The target was cytochrome b-c1 complex subunit 7 from Stramenopiles.

Target sequence: MIGALAKLYQRQVGKSLRQLGLRYDDALVEVAEVNKAVSWLGKEEKVARQRRLVRASDLSFKRAYLPEDIQAIQEPMNFYLDDKVEEVRKLGDERNKLTKW

Starting nanobody (VHH) binder, numbered sequentially along the chain: QVQLAESGGGLVQAGGSLRLSCAASGRNFILLIMGWFRQAPGKERDFVAGIMISGGITYYADSVKGRFTITRDNYKNTLYLQMDSLKPEDTAVYYCKGLVIDYYTGDLYDVWGQGTLVTVSS

Computed backbone of the complex, before any changes:
């Protein structure tokens, strides 16, 4: 129930993400875990992510949206960081156990 | 509901420095971009600097490049504007702006702070 409701809300924000050409994971708050997960992306994935971010900021500055045909092919619900963020958390937990005696 | 609160304004001599802060508070929003605008008496509100929250991409008006630096603390959800080498022409009310998505409706909208006065004397 809670997970399904959270996914429903993620989809509601998808319309605005499409307008700016963003994925949901592009908009995660860049705290240490997220930054580490981003560092694990392949080089091409990092470049594509950066290009999406630059495009979204430019659109926002111009107060414009992507053309509708381009919005339609966006992937706002491509959660490309989910597994990596979870792996960062697991490695952090193991590190803390090893250093705390 | 999102709220923005500016602080750090005041009176400073030309050549001096000030640091403005803007704290974002509230729940159920995704913050995409924050920025600073300023309005001098009798003029329209002008863009000063902006930052894309993800990726740390920054933008500056030509009139402030090299003198002002925009930064953000992701843990405190706070935007900063470091203003160096201030000139009398920088005198204005400085406003913080956020571009947000409402988490429940998905609506994209702007939020503004109330402004903080910066006065630069010669």
């Amino acid at each position: 129930m809670i997970g399904a409701l959270a996914k429903l809300y993620q989809r509601q924000v998808g319309k605005s993400l499409r307008q700016l050409g963003l994925r949901y994971d592009d908009a995660l708050v860049e705290v240490a875990e997220v930054n580490k997960a981003v560092s694990w992306l392949g080089k091409e994935e990092k470049v594509a992510r950066q290009r999406r971010l630059v495009r979204a900021s430019d659109l926002s500055f111009k107060r414009a949206y992507l053309p509708e045909d381009i919005q339609a092919i966006q992937e706002p619900m491509n959660f490309y960081l989910d597994d990596k963020v979870e792996e960062v958390r697991k490695l952090g937990d193991e590190r803390n156990k090893l250093t705390k005696w | 509901q999102v709220q923005l609160a500016e602080s750090g304004g005041g009176l400073v001599q030309a050549g001096g420095s000030l640091r403005l802060s803007c704290a974002a508070s509230g729940r159920n929003f995704i913050l995409l971009i924050m920025g600073w605008f300023r309005q001098a008496p009798g003029k329209e509100r002008d863009f000063v600097a902006g930052i894309m929250i993800s990726g740390g991409i920054t933008y500056y008006a030509d009139s402030v490049k090299g003198r002002f630096t925009i930064t953000r603390d992701n843990y405190k959800n706070t935007l900063y504007l470091q203003m160096d080498s201030l000139k009398p022409e920088d005198t204005a009310v400085y406003y913080c702006k956020g571009l947000v998505i409402d988490y429940y409706t998905g609506d994209l909208y702007d939020v503004w702070g109330q402004g903080t006065l910066v006065t630069v004397s010669s």

All structures and binding effects described here were predicted by computation, and none was measured.

## Variant 1

S54P/Y103K was predicted to strengthen binding. In the binder's CDR2, Ser54 had hydrogen-bonded to the target backbone at Asp26 and Leu28; proline gave up those bonds and rested against target Asp26, Ala27 and Leu53. In CDR3, Lys103 met target Val13, whereas the tyrosine had met Tyr9. Binder Arg72 also gained a salt bridge to target Glu30. Proline may have stiffened the loop in a useful shape, but neither edit was tested alone. Both entered the working design.

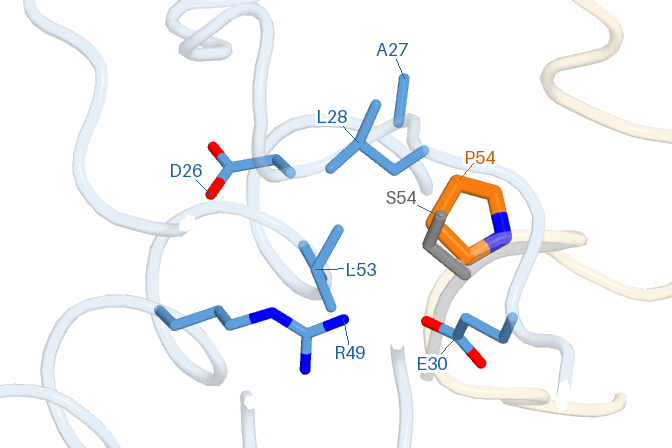
S54P near target Asp26, Ala27, Leu28 and Leu53, with the old side chain gray, the new one orange and target residues blue. The close-ups each come from a single predicted structure, whose polar contacts are dashed; the description keeps to bonds found in a majority of the models.

## Variant 2

P54S/G55S/L99R ranked far worse than the working design and gave no reliable bound structure. Besides removing the proline, it replaced binder Gly55, whose backbone had hydrogen-bonded to target Glu30, and put a long, charged side chain at CDR3 position 99, where leucine had grazed target Ser60. Any of these could have upset the fit.

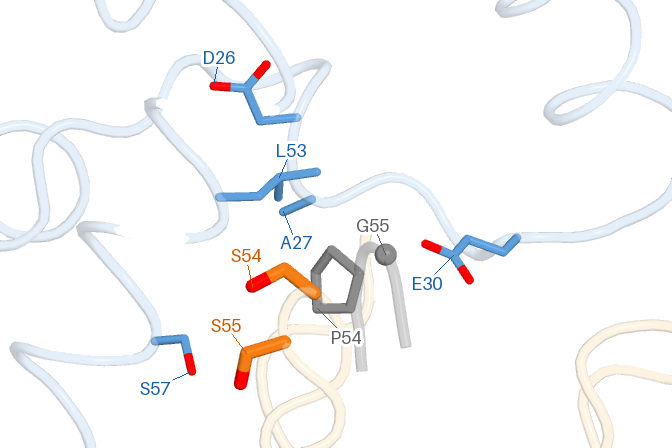
P54S/G55S with target Asp26, Ala27, Glu30 and Leu53.

## Variant 3

With I53R, predicted binding was weaker. Ile53 in CDR2 had made only slight contact with target Glu30. Arginine hydrogen-bonded to the target backbone at Ala27 and Leu28 and lay against Val29. The added contacts did not explain the loss, though they may have failed to repay the cost of taking a flexible, charged group out of water.

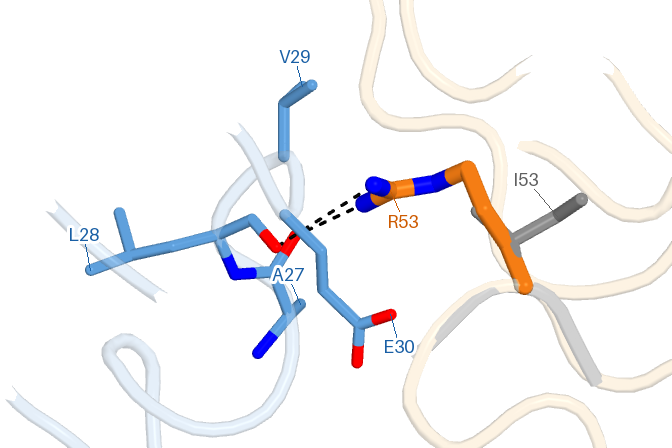
I53R beside target Ala27, Leu28, Val29 and Glu30.

## Variant 4

K97N/Y104D/L108I, all in CDR3, made a much poorer predicted binder, and its position on the target was uncertain. Replacing binder Lys97 removed a positive charge near target Arg63. Any relief was perhaps outweighed by losing the Tyr104 ring that had rested on target Tyr9, or by reshaping the side chain that had met target Leu20.

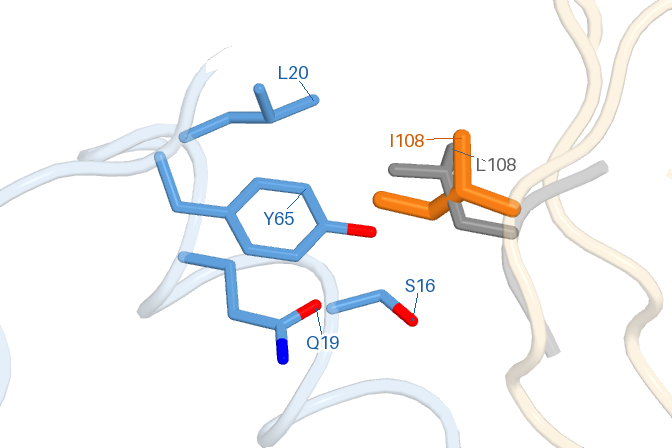
L108I with target Ser16, Gln19, Leu20 and Tyr65.

## Variant 5

G55N/Y104R/G106L was predicted to weaken binding greatly, and no dependable complex emerged. Binder Gly55 and Gly106 had made backbone hydrogen bonds to target Glu30 and Ser16, respectively, and such close approaches may have left little room for side chains. The aromatic partner of target Tyr9 was also removed, so the cause remained unresolved.

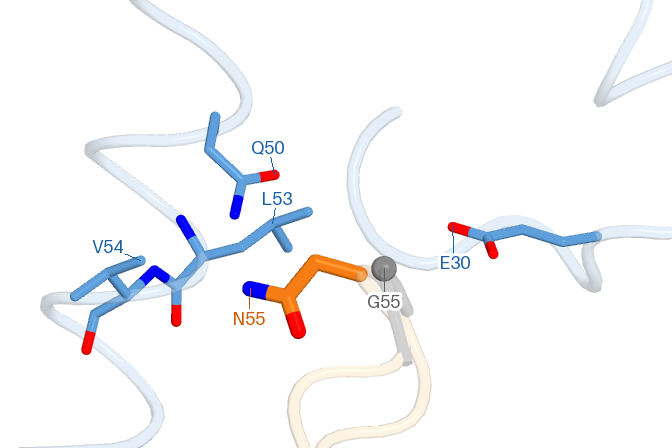
G55N laid onto the earlier design's pose, near target Glu30, Gln50, Leu53 and Val54.

## Variant 6

L99E/I101Y ranked far worse and could not be placed with confidence. Ile101 in CDR3 had fitted against Val13, Ser16 and Leu17 on a target helix. Tyrosine may have been too bulky there, while glutamate at binder position 99 may have brought a poorly compensated charge near target Ser60.

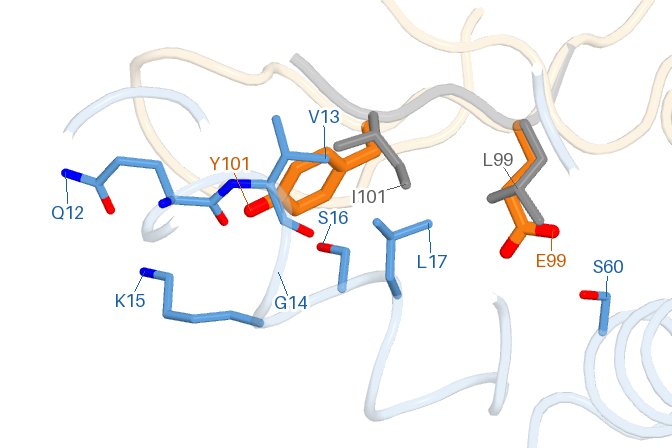
L99E/I101Y laid onto the earlier design's pose, with target Val13, Ser16, Leu17 and Ser60.

## Variant 7

For I33F/I101F, predicted binding was much weaker, with no trustworthy binding arrangement. Ile33 in CDR1 had only brushed target Ser57, Ser60 and Phe61, while binder Ile101 had sat against the helix around target Ser16. Both edits kept the side chains hydrophobic, which suggested that a rigid ring was the wrong size or shape for at least one site.

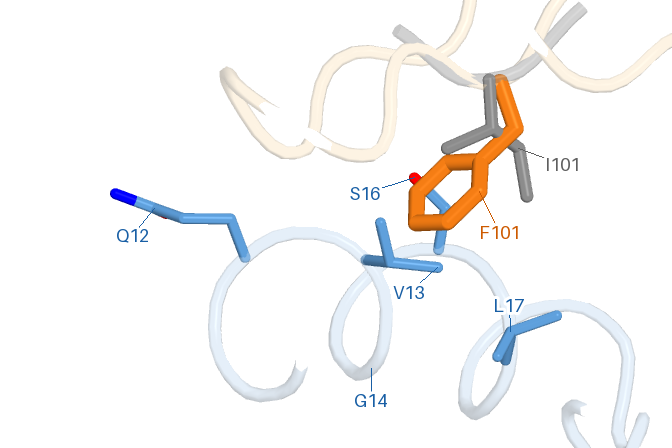
I101F laid onto the earlier design's pose, beside target Val13, Ser16 and Leu17.

## Variant 8

Y59L/I101L/T105D was a far poorer predicted binder, and its contacts could not be reliably assigned. Tyr59 in CDR2 had hydrogen-bonded to target Ser57 and leaned on Phe61; a leucine side chain could not supply that bond. The CDR3 edits altered the branching at position 101 and added a charge near target Gln12. Their separate costs were unknown.

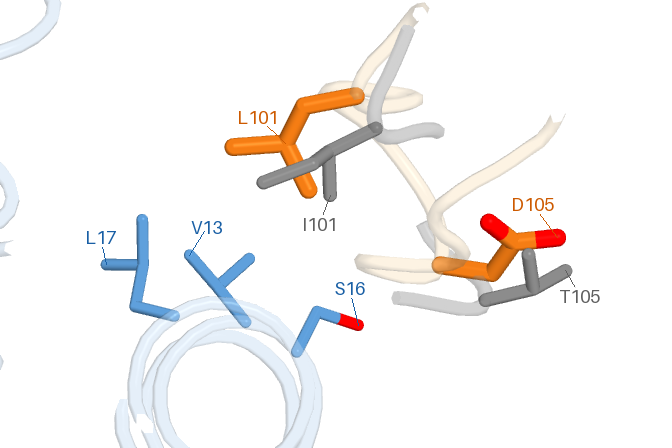
I101L/T105D with target Val13, Ser16 and Leu17.

## Variant 9

G50H/P54R/T105Y ranked much worse. Binder His50 hydrogen-bonded to target Ser57 and met Phe61, which glycine had hardly reached, but binder Tyr59 lost its own bond to that serine. Replacing proline, Arg54 formed a salt bridge with target Glu30 yet approached the like charge of target Arg49. Binder Tyr105, like threonine, merely grazed target Gln12. Framework Asn74 and Tyr75 lost hydrogen bonds to the target backbone, so repulsion and displaced bonds may have outweighed the gains.

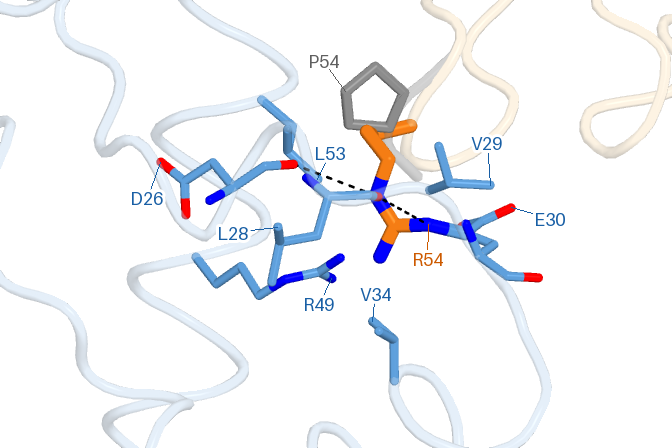
P54R among target Leu28, Glu30, Arg49 and Leu53.

## Variant 10

G55D/G106V/D110L sharply weakened predicted binding and left no convincing complex. Both hydrogen-bonding glycines of the binder were again replaced, this time with an acid introduced near target Glu30. Binder Asp110, which had lightly touched target Arg63, also lost its charge. Crowding and unfavorable electrostatics were both plausible causes.

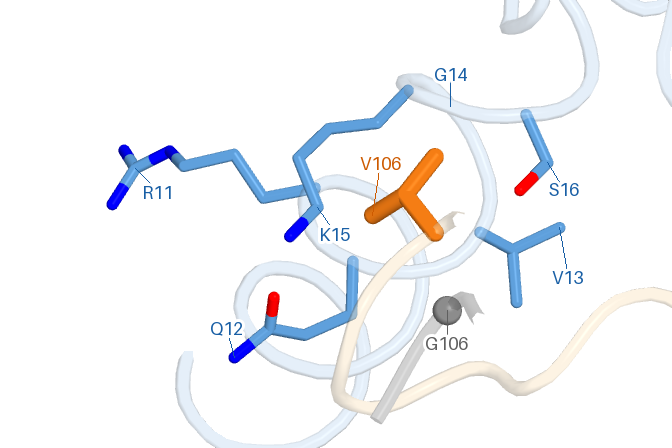
G106V laid onto the earlier design's pose, along target Arg11 to Ser16.

## Variant 11

P54S/G55A/K103Y ranked far worse. Binder Ser54 recovered its bonds to the target backbone, and Tyr103 lay against target Tyr9, Gln10 and Tyr24. Binder Ala55 touched target Leu53 but lacked glycine's hydrogen bond to Glu30. This variant amounted to the starting sequence plus G55A, and its drop exceeded the gain in Variant 1, suggesting that even a methyl group was costly here.

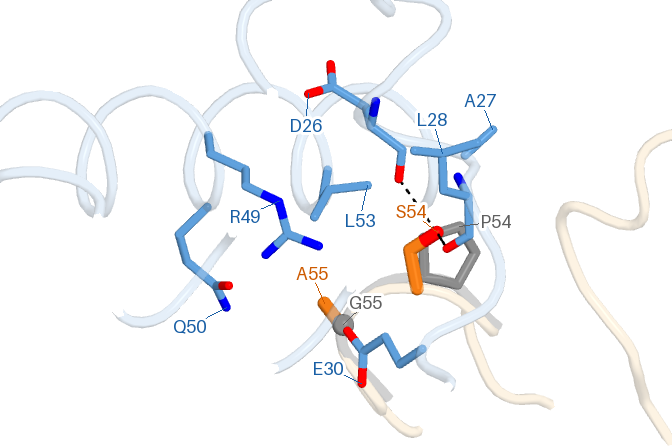
P54S/G55A near target Asp26, Leu28, Glu30 and Leu53.

## Variant 12

I33M gave a better predicted binder. Where isoleucine in CDR1 had scarcely reached the target, methionine settled against target Ser60 and Phe61, perhaps because its unbranched chain could adapt to the surface. Binder Met52 and Ile57 gained contacts with target Ala56 and Ser57, respectively, although some packing on target Leu22 and Leu53 was lost. The working design became I33M/S54P/Y103K.

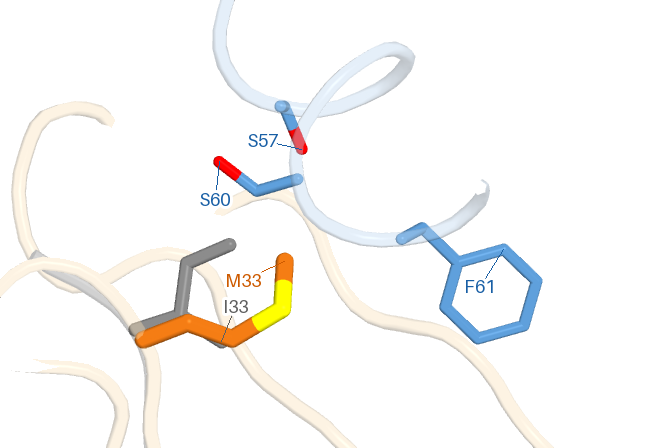
I33M facing target Ser57, Ser60 and Phe61.

## Variant 13

With I53V/I57Y/D107N, predicted binding was far weaker than for the updated working design. In CDR2, Tyr57 spread over target Gln50, Leu53 and Val54, where isoleucine had covered Val54 and Ser57. Binder positions 53 and 107 stayed at the fringe of the interface. The salt bridge from binder Arg72 disappeared, as did the bond from Tyr59 to the target backbone, but this variant alone could not show which edit mattered.

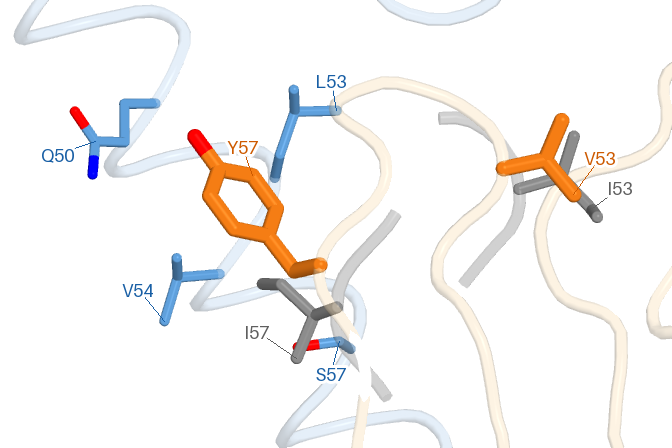
I53V/I57Y with target Gln50, Leu53, Val54 and Ser57.

## Variant 14

I53V alone left predicted binding essentially unchanged and was not kept. Valine, like isoleucine, only skimmed target Glu30. Binder Pro54 regained contact with target Leu53 while Arg72 lost its salt bridge to target Glu30, which suggested that the bridge was dispensable.

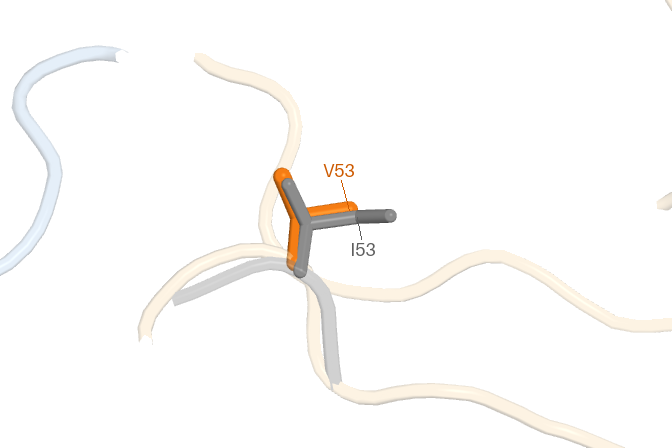
I53V, with no target residue close enough to be drawn.

## Variant 15

I53V/I57Y/Y59S made a much poorer predicted binder. Binder Tyr57 again covered target Gln50, Leu53 and Val54. Binder Ser59 still touched target Phe61 but lost the tyrosine's packing and hydrogen bonds with target Ser57. Since I53V alone had been neutral, the edits at 57 and 59 were the likelier cause in this sequence background.

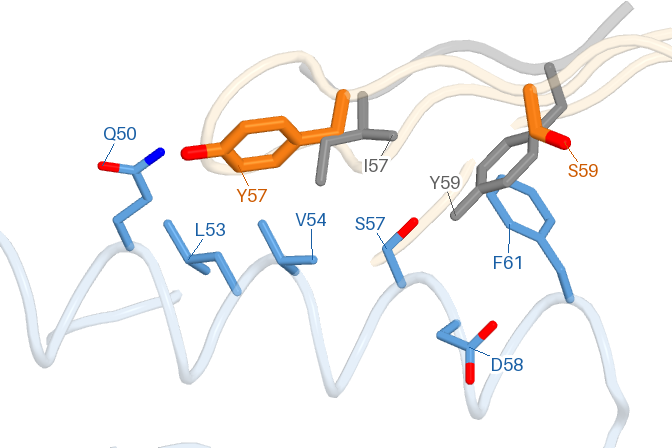
I57Y/Y59S along target Gln50, Leu53, Val54, Ser57 and Phe61.

## Variant 16

D107N by itself ranked far worse. Both side chains at this CDR3 position made only glancing contact with target Ser16, so direct contacts did not explain the drop. Elsewhere, some packing was gained, but binder Tyr59 and Lys103 lost hydrogen bonds to the target's Ser57 backbone and Tyr24, respectively. The negative charge may have helped organize the loop. This edit could also have accounted for Variant 13.

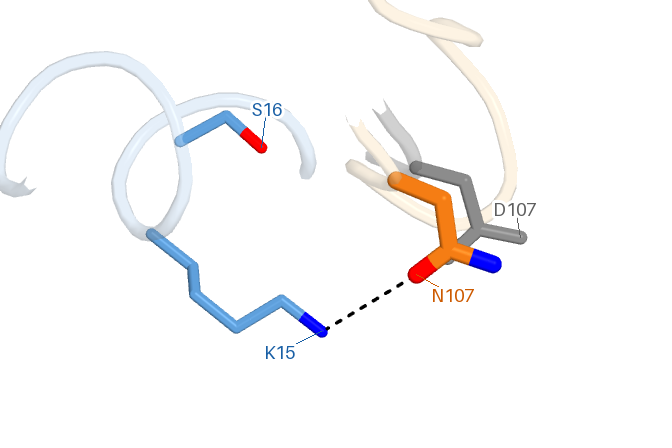
D107N beside target Lys15 and Ser16.

## Variant 17

M33T/I57Y/Y59S ranked better. Binder Thr33 kept methionine's contacts with target Ser60 and Phe61, and added packing on Ser57 and a hydrogen bond to Ser60. Binder Tyr57 and Ser59 made the same contacts as in Variant 15. Framework Phe37 reached target Phe61, and binder Leu32 and Met52 met target Leu22, while the Arg72 salt bridge was lost.

Variant 15 had differed only in carrying Met33 and the individually neutral Val53. Threonine therefore probably made the difference alongside Tyr57 and Ser59, its small polar side chain suiting the target's two serines. All three edits joined the working design.

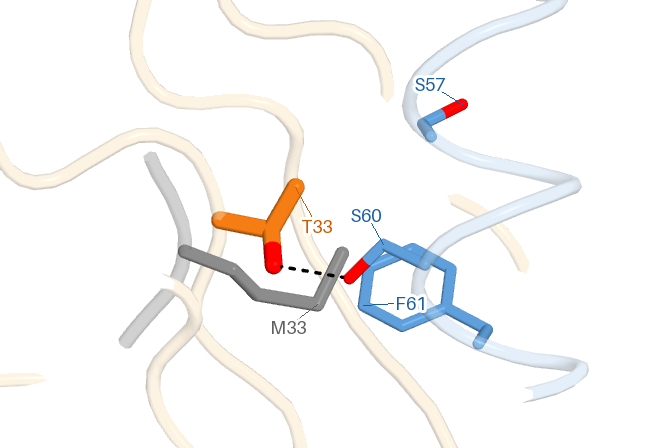
M33T facing target Ser57, Ser60 and Phe61.

## Variant 18

L32P/I51Y/L99H was predicted to weaken binding substantially and was not kept. In CDR1, Pro32 largely lost leucine's contact with target Leu22, while position 51 in CDR2 remained marginal to target Phe61. Binder His99 hydrogen-bonded to target Ser60 but gave up leucine's packing on Leu20. Binder Lys97 lost its bond to that serine, and Phe37 and Ser59 no longer packed against target Phe61. Reduced hydrophobic contact was a plausible cause, though no edit was isolated.

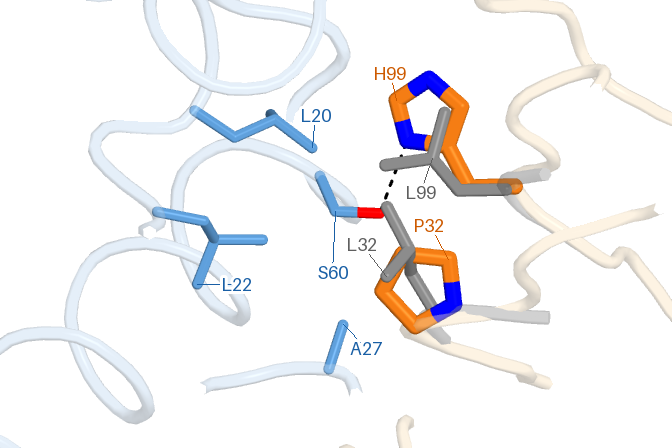
L32P/L99H with target Leu20, Leu22, Ala27 and Ser60.

## Final design

The best design was Variant 17, which carried I33T/S54P/I57Y/Y59S/Y103K relative to the start. It ranked far better than the starting nanobody, and its interface was predicted with confidence.

Final sequence: QVQLAESGGGLVQAGGSLRLSCAASGRNFILLTMGWFRQAPGKERDFVAGIMIPGGYTSYADSVKGRFTITRDNYKNTLYLQMDSLKPEDTAVYYCKGLVIDKYTGDLYDVWGQGTLVTVSS

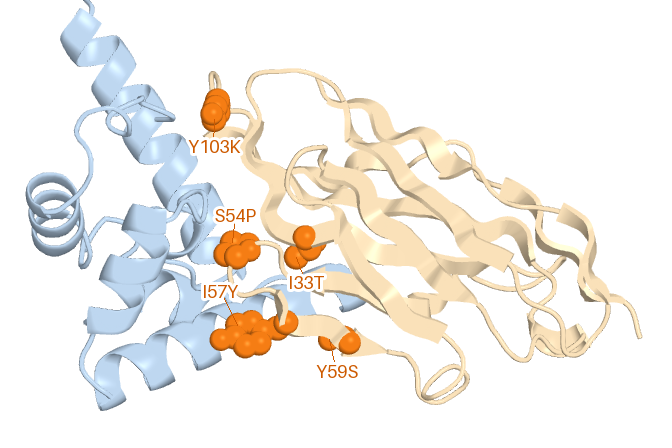
The whole final complex, with the target pale blue, the binder pale orange and side chains that differ from the start as orange spheres.

## What the predictions favored

Around target Ser57, Ser60 and Phe61, the predictions favored a small hydrogen-bonding threonine at binder position 33, in combination with an aromatic Tyr57 over target Gln50, Leu53 and Val54 and a small Ser59. Framework Phe37 and Phe47 supplied aromatic partners for target Phe61, and binder Lys97 hydrogen-bonded to target Ser60.

Nonaromatic hydrophobic side chains carried much of the rest: binder Leu32 and Met52 on target Leu22, Pro54 on target Asp26 and Leu53, Leu99 and Leu108 on target Leu20, and Ile101 on target Ser16 and Leu17. The predictions also favored keeping binder Gly55 and Gly106, whose backbones bonded to target Glu30 and Ser16.

The clearest binder edits to avoid were D107N and I53R, each unfavorable alone. Replacing either glycine, Ile101 or Tyr104, or making position 99 polar or charged, was also disfavored, though only ever tested alongside other edits. Extra contacts did not guarantee stronger predicted binding, and the edits at 57 and 59 were favored only when Thr33 accompanied them.